Residue replacements in an antibody Fv against a bacterial peptidase S12 Pab87-related protein

The target was a bacterial peptidase S12 Pab87-related C-terminal domain-containing protein.

Target sequence: MGTLLGFDYSKPPASPAPASKNSAYLGRYTNDFFGEISVVEKEGGLAIIQGPKKMTFAMKHYDRDTFTYETEGENAVGRSGITFTIGPDGKATQVLVENLNVRGEGAFKRVPDQK

Starting Fv, numbered sequentially along each chain: VH: QVQLPESGPRLVKPSETLSLTCSVSGESVGTFYAVWTWIRQHPGKGLEWIGNINGSGRASYSPSLKTRLTISIDTSKNQFYLRLNSATAADTAVYYCARHQSVYDSETGTLVIDEVWGQGTTVTVSS VL: DIVMTQSPLSLPVTPGEPASISCRSSQSLDKSNGNSPLDWYLQKPGQSPQLLIYLVSNRASGVPDRFSGSGSGTYFTLKISRVEAEDVGVYYCMQYLNRRLTFGQGTKVEIK

Structure prediction before any mutation:
């Protein structure tokens, strides 16, 4: 079993459980240590935007509400997982970014939309 | 290879500010992916966590030290810093900096912990 | 803060024999995802601490398989199946349940 989330990202499920609609995941997410990240729609898929330089990474579906992305740039750490928690209204309330969760700091709570 | 030498004055007078520098080589301190940490060890005693900072400059602090403590980062010098105001003899310790991150291990297909420590620097708070 | 209590504090050992160190937390370290944020460190004489075991039972890179960890809730154990001379030093458990880290007081392992 893996050490943080326990997923073997080199072996995706043969029959993955389907993701929710893209709209369930879109939005801004924040935590006290890393600040804000965003999930957006790009070229028909999902992308995650991280850090002050707005680094943007395509998300690839893995299983149910879990995706993967490839870290890039300075001190890239390879592949990582992105897992959403879906609330009662069918929209994500939280996203856990596995490579950021080394000391439990990798969970980001959804920021309500503002007008 | 990432290296994290600590530096700063070895003797600090009571009531003055204890200031240390961690100089990072082998990777950028500004990376979003890593957690930069200060830890200390009192003479003849165990390890005590001081606080963390990330590459964007956001920090978290030990509650017992928070009112006296500042951790900061300078990406242009590739360094991060410890400032502890109003030093007392109880602050005498070996001070370590460390980097914590998780890294994809292609052999297991999972993320694993990657951790590097500095060699430590002794600070004595004494008249 | 969560208090971590190690036992024993001093552990004289004979090379080739097993050793066991326990660590007790003042509150449960179990998370809803089944992980317990409990790590073990070794500080050899004159060296910086090094990560030995993370998340209760996972060996860090380069750590020999004679080291194993187990436990859940409030009670955790580090075992060395056959102690070697290079294993002397101070062993610490550490928790990070609430993003606030605390260490046990340490167990000094030394050769008889």
């Amino acid at each position: 079993m893996g050490t943080l989330l326990g997923f073997d990202y080199s072996k995706p499920p043969a029959s993955p459980a389907p993701a929710s609609k893209n709209s369930a995941y879109l939005g801004r997410y924040t935590n006290d240590f890393f600040g804000e990240i965003s999930v957006v729609e790009k070229e028909g898929g999902l992308a995650i935007i991280q850090g002050p330089k707005k680094m943007t990474f395509a998300m690839k579906h893995y299983d149910r509400d879990t995706f993967t992305y490839e870290t890039e740039g300075e001190n890239a750490v390879g592949r990582s997982g992105i897992t959403f928690t879906i609330g009662p209204d069918g929209k994500a309330t939280q996203v856990l970014v596995e490579n950021l969760n080394v000391r439990g700091e990798g969970a980001f709570k959804r920021v309500p939309d503002q007008k | 290879q990432v290296q994290l030498p600590e530096s700063g004055p070895r003797l600090v007078k009571p009531s003055e500010t204890l200031s240390l520098t961690c100089s990072v080589s082998g990777e950028s301190v500004g990376t979003f992916y890593a957690v930069w940490t200060w830890i200390r060890q009192h003479p003849g005693k165990g390890l005590e966590w001081i606080g963390n900072i990330n590459g964007s400059g956001r920090a978290s602090y030990s509650p017992s030290l928070k009112t006296r403590l500042t951790i900061s980062i300078d990406t242009s010098k590739n360094q991060f810093y410890l400032r502890l105001n109003s030093a007392t003899a109880a602050d005498t310790a070996v001070y370590y900096c460390a980097r914590h991150q998780s890294v994809y291990d292609s052999e297991t297909g999972t993320l694993v912990i990657d951790e590097v420590w500095g060699q430590g620097t002794t600070v004595t708070v004494s008249s | 803060d969560i208090v971590m209590t190690q036992s024993p504090l001093s552990l004289p050992v004979t090379p080739g024999e097993p050793a066991s160190i326990s660590c007790r937390s003042s509150q449960s370290l179990d998370k809803s995802n089944g992980n317990s944020p409990l790590d073990w460190y070794l500080q050899k004489p004159g060296q910086s601490p090094q990560l030995l075991i993370y998340l209760v039972s996972n060996r860090a890179s380069g750590v020999p398989d004679r080291f194993s960890g187990s436990g859940s809730g409030t009670y955790f154990t580090l075992k060395i199946s056959r102690v070697e001379a290079e294993d002397v030093g101070v062993y610490y458990c550490m928790q990070y349940l609430n993003r606030r880290l605390t260490f046990g007081q340490g167990t000094k392992v030394e050769i008889k």

All structures and binding effects described here were predicted computationally, and none was measured.

The first candidate combined VH L111Q, VH I113L, VL N35G and VL L101Y, and was expected to bind more strongly than the starting design. VH Q111 kept the leucine's packing against target E98 and N99, gave up its other contacts and hydrogen-bonded to the R79 backbone. VH L113 sat more closely against target V102, while VL Y101 exchanged packing against target R103 for a hydrogen bond to E105. Together these gains may have outweighed the lost bond between VL N35 and target L4. All four replacements were carried forward.

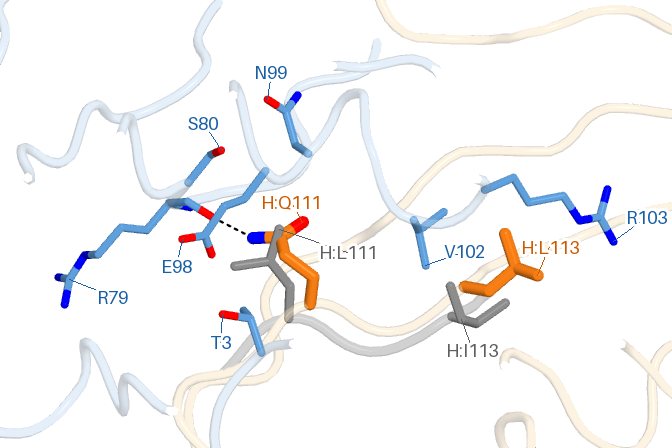
VH L111Q and I113L near target R79, E98, N99 and V102, with old side chains gray, new ones orange and target residues blue. Throughout, dashed lines are the polar contacts of just the one model drawn; the text counts only contacts that most of the models share.

Adding VH Y33Q, Y104I and G109F with VL Y96T was expected to reduce affinity greatly. The three tyrosines had lain against target residues including V77, R79 and R103, and the glycine had bonded to the target Y9 backbone. The candidate could not be placed reliably, leaving the cause unresolved.

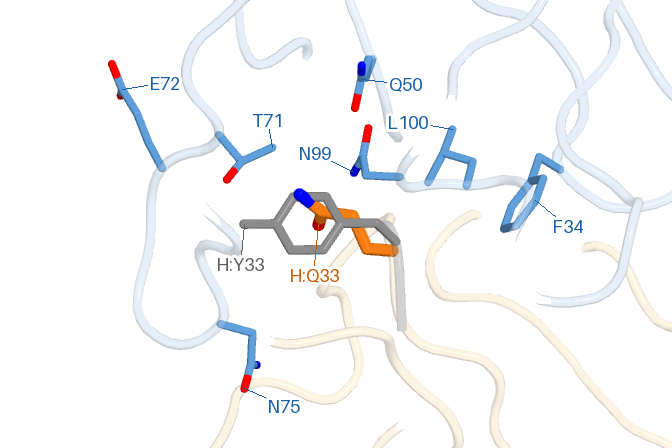
VH Y33Q near target T71, N75 and L100.

With VL K31F, G35W and Y96E, the Fv was expected to be a much weaker binder. VL F31 made no stable contact, W35 reached target L4 and L5, and VL E96 formed a salt bridge with target R103. These apparent gains did not explain the result, although hydrogen bonds from VH S28 and Y33 to target N75 disappeared.

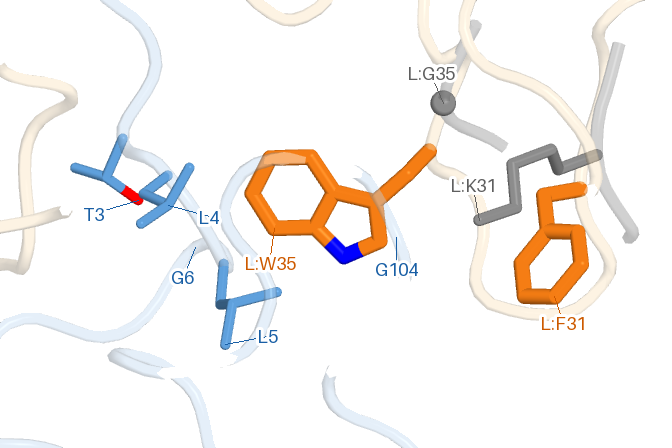
VL G35W and K31F near target L4, L5 and G104.

VH S60T alone was expected to leave affinity about the same. The serine's contact with target F33 was lost, as was a bond from VH R58 to that residue's backbone, suggesting that neither was essential. The replacement was not kept.

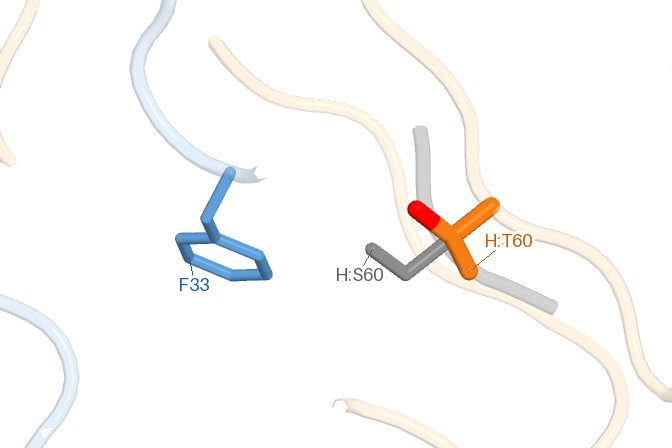
VH S60T beside target F33.

The next candidate carried VH E115Q with VL R99P and Y101L, and a large drop in affinity was expected. No dependable binding mode emerged. The original side chains had formed salt bridges with target R103 and D32 and a hydrogen bond with E105, respectively, so these charged target residues may have been left short of partners.

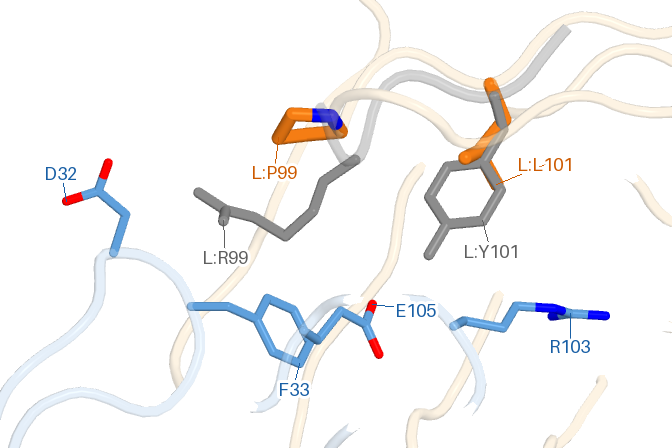
VL R99P and Y101L, laid onto the earlier design's pose, near target D32, F33, R103 and E105.

VL P37R was expected to enhance affinity. The proline had made no lasting contact and the arginine only grazed target L4, so the benefit was probably indirect. VH Q111 and VL Y54 now packed against target L5, with the glutamine adding a main-chain hydrogen bond, although VH G109 lost its bond to target Y9. This became the best design so far.

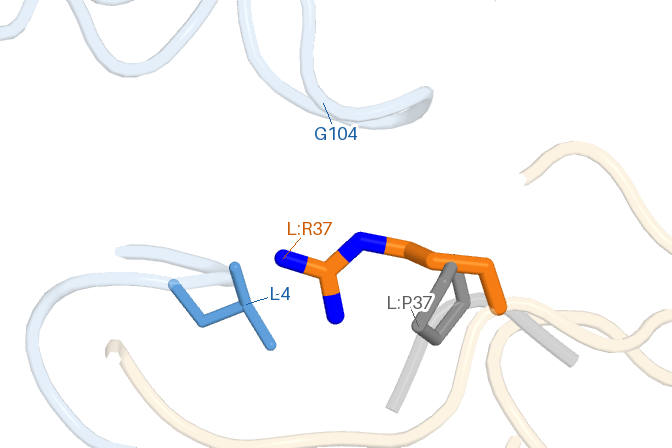
VL P37R near target L4 and G104.

Together, VH S28H, N54W and G109L were expected to give a far weaker binder. The original residues had hydrogen-bonded to target N75, to the F33 backbone and to the F7 and D8 backbones, respectively. Their larger successors touched the target but made none of those bonds, suggesting that bulk was a poor substitute for close polar pairing.

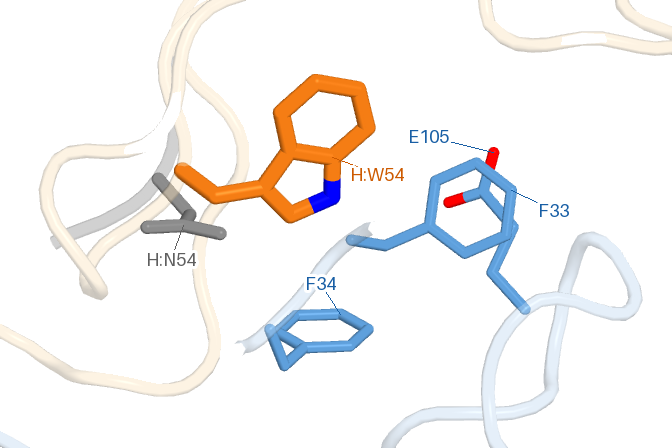
VH N54W near target F33 and F34.

VH F32E and R58P with VL R99I were expected to reduce affinity sharply. VH F32 had nestled among target F34, I37, Q50, G51 and L100, a largely nonpolar patch likely to disfavor a charge, and the glutamate contacted only M55. Replacing the arginines also removed hydrogen bonds to the target backbone at D32 and F33 and salt bridges with D32 and E105.

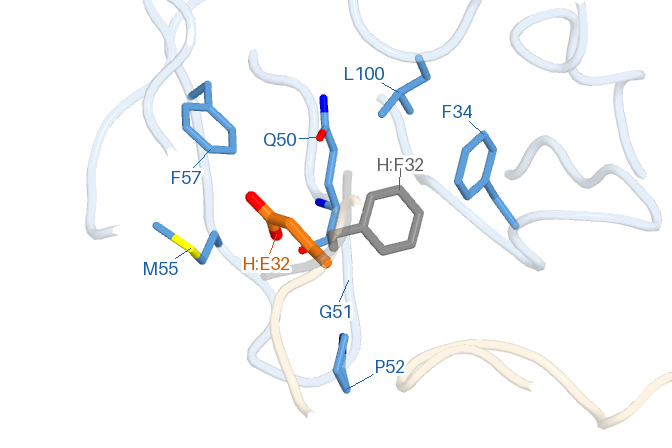
VH F32E near target F34, Q50, M55 and L100.

For VH S60Y, little change in affinity was expected. Whereas the serine only brushed target F33, the tyrosine rested against it and bonded to the D32 and F33 backbones. The extra contacts brought no clear predicted benefit, and serine stayed.

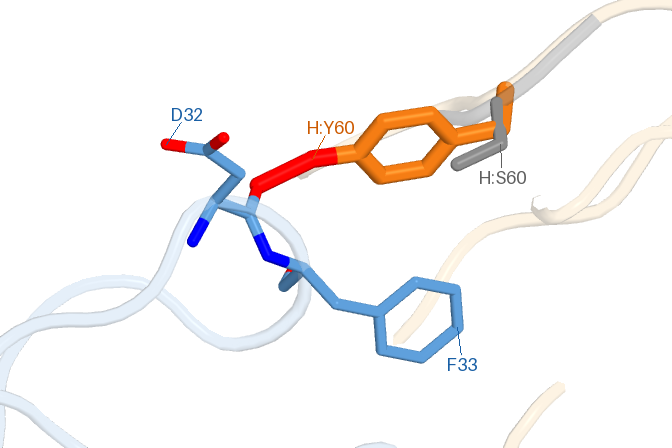
VH S60Y beside target D32 and F33.

VH T31S, F32T, V103I and L113D together were expected to reduce affinity severely. In CDR-H1, VH T31 had hydrogen-bonded to target N75 and VH F32 had lain against the target F34 patch. In CDR-H3, VH V103 and L113 had rested on target V77 and V102, respectively. The new complex could not be modelled with confidence. Plausible causes included removing the aromatic ring from that patch and placing a charge beside the nonpolar target V102, but neither was tested alone.

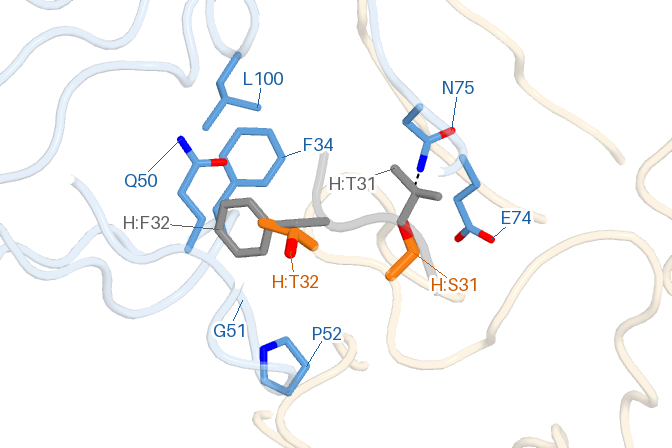
VH F32T and T31S near target F34, N75 and L100.

A candidate joining VH N54S, S56I and S60Y, all in CDR-H2, was expected to be a stronger binder. VH S54 preserved the bond to the target F33 backbone, and VH I56 extended packing from target P52 to F34, as suits a nonpolar side chain. VH Y60 lay against target F33 and bonded to E105. Elsewhere, VH Y33 traded a bond to target N75 for one to Q50. Since VH S60Y alone had been neutral, the gain presumably required at least one of its companions. All three were carried forward.

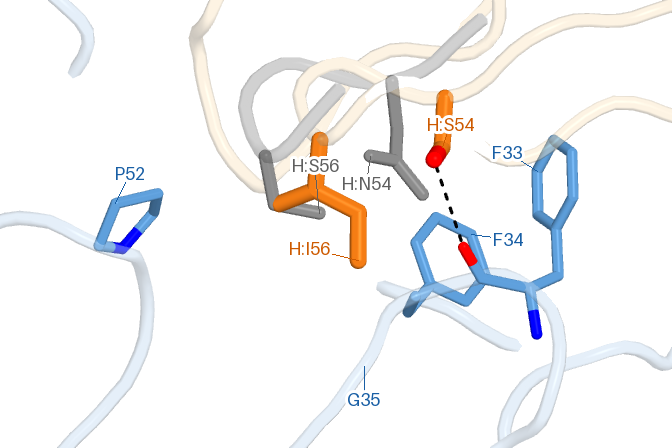
VH S56I and N54S near target F33, F34 and P52.

On that background, VH S102P was expected to reduce affinity greatly. The serine had contacted target N99 and V102, whereas the proline met V77 and V102. The Fv shifted, bringing VH E27 near the like-charged target E74. Proline's constrained backbone may have distorted the CDR-H3 loop.

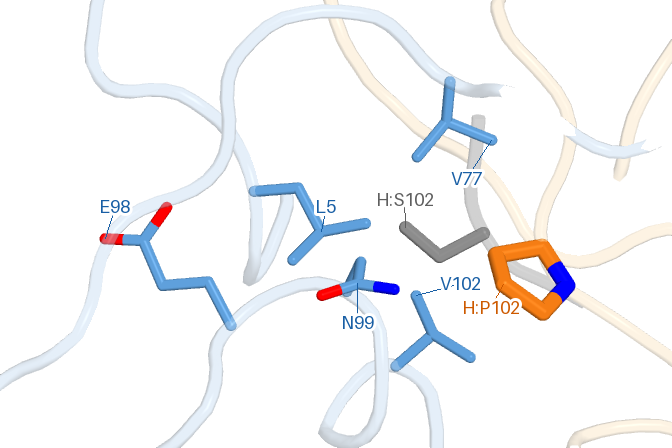
VH S102P near target V77, N99 and V102.

With VL N58W, the Fv was expected to bind about equally well, and the replacement was not retained. The asparagine had grazed target L5, and the tryptophan reached M1, G2 and T3. Lost bonds from VH Y104 to target F7 and Y9 may have offset this gain.

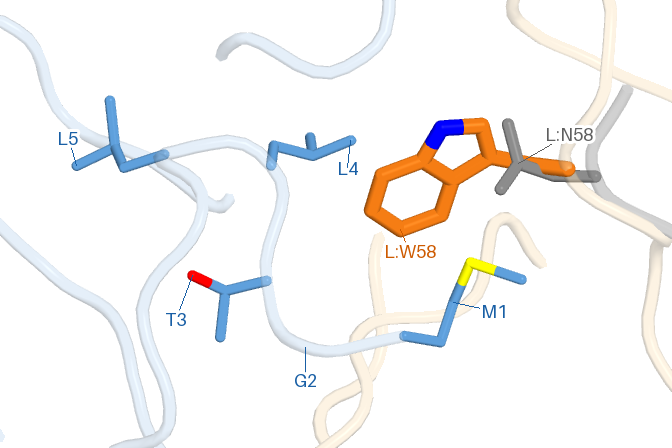
VL N58W beside target M1, G2 and T3.

Combining VH Y33T and L113F with VL R37I was expected to produce a much weaker binder. VH Y33 had spanned target Q50, M55, T71, V77 and N99, but threonine reached only L100. VH F113 added contact with target R103, VL I37 made no stable contact, and VH Y60 lost its bond to target E105. No single replacement could be blamed.

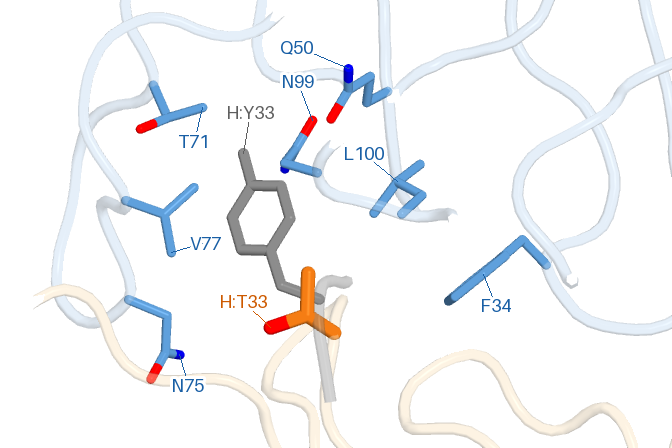
VH Y33T near target Q50, T71, V77 and L100.

VH E27M, Y33R and Y104G with VL Y96W were expected to leave affinity essentially unchanged. VH M27 made no lasting contact with the target, VH R33 engaged target E74 and A76, and VL W96 still packed against target R103. VH G104 lost the tyrosine's hydrogen bonds and most of its packing. The contacts did not readily explain this tolerance, and the set was not kept.

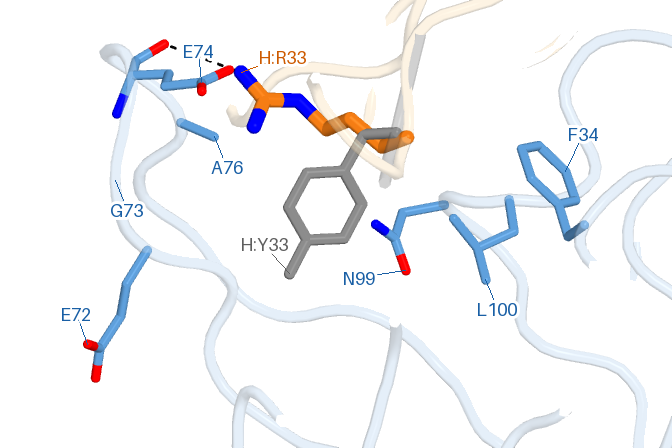
VH Y33R near target E74 and A76.

With VH S28N and VL G35M and R37W, similar affinity was expected. The hydrogen bond at VH position 28 moved from target N75 to E74, VL M35 only brushed target L4, and VL W37 met target G104. The best design so far stood.

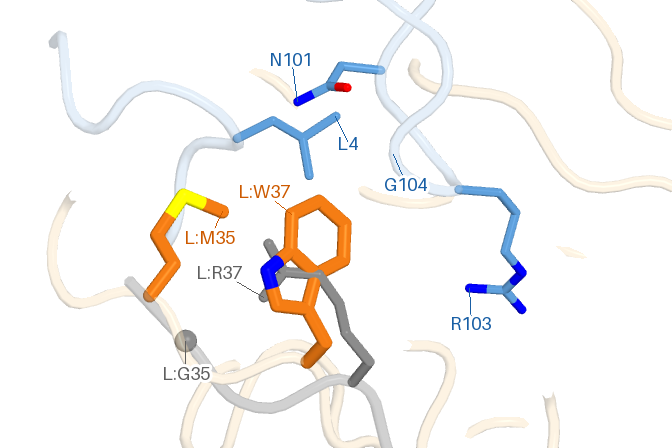
VL R37W and G35M near target L4 and G104.

VH I56V and V103Y with VL N58V were expected to make little difference to affinity and were not adopted. Each position kept its target partners: F34 and P52, V77, and marginally L5, respectively.

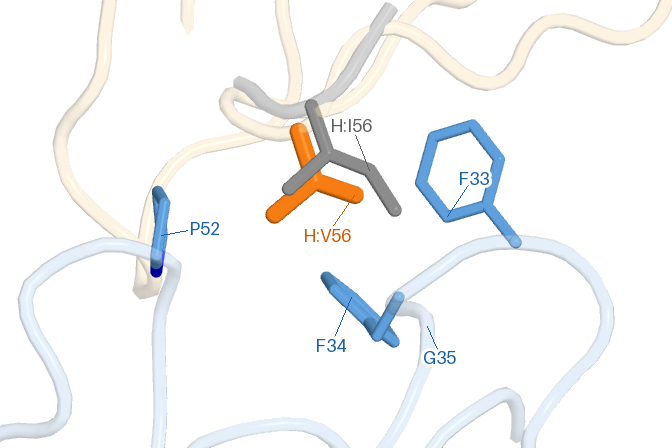
VH I56V near target F34 and P52.

The best design overall carried VH N54S, S56I, S60Y, L111Q and I113L with VL N35G, P37R and L101Y, and was expected to be a far stronger binder than the starting Fv.

Final sequence: VH: QVQLPESGPRLVKPSETLSLTCSVSGESVGTFYAVWTWIRQHPGKGLEWIGNISGIGRAYYSPSLKTRLTISIDTSKNQFYLRLNSATAADTAVYYCARHQSVYDSETGTQVLDEVWGQGTTVTVSS VL: DIVMTQSPLSLPVTPGEPASISCRSSQSLDKSNGGSRLDWYLQKPGQSPQLLIYLVSNRASGVPDRFSGSGSGTYFTLKISRVEAEDVGVYYCMQYLNRRYTFGQGTKVEIK

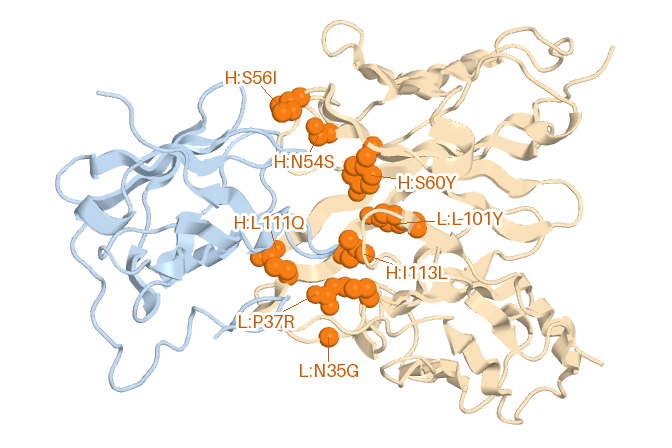
The final complex, with the target pale blue, the Fv pale orange and side chains differing from the start as orange spheres.

The predictions favored an aromatic VH F32 against the target F34 patch and, as a set, a small hydrogen-bonding residue at VH 54, a branched nonpolar one at VH 56 and tyrosine at VH 60. They also favored designs with VH Q111 beside target L5 and R79, VH L113 against target V102, and arginine rather than proline at VL 37. Complementary charges held throughout the favored designs: VH E115 and VL D39 for target R103, and VL R99 near target D32 and E105. Proline at VH 102 was disfavored on its own, as were combinations that replaced VH F32, removed the charge at VH 115 or VL 99, or enlarged VH G109.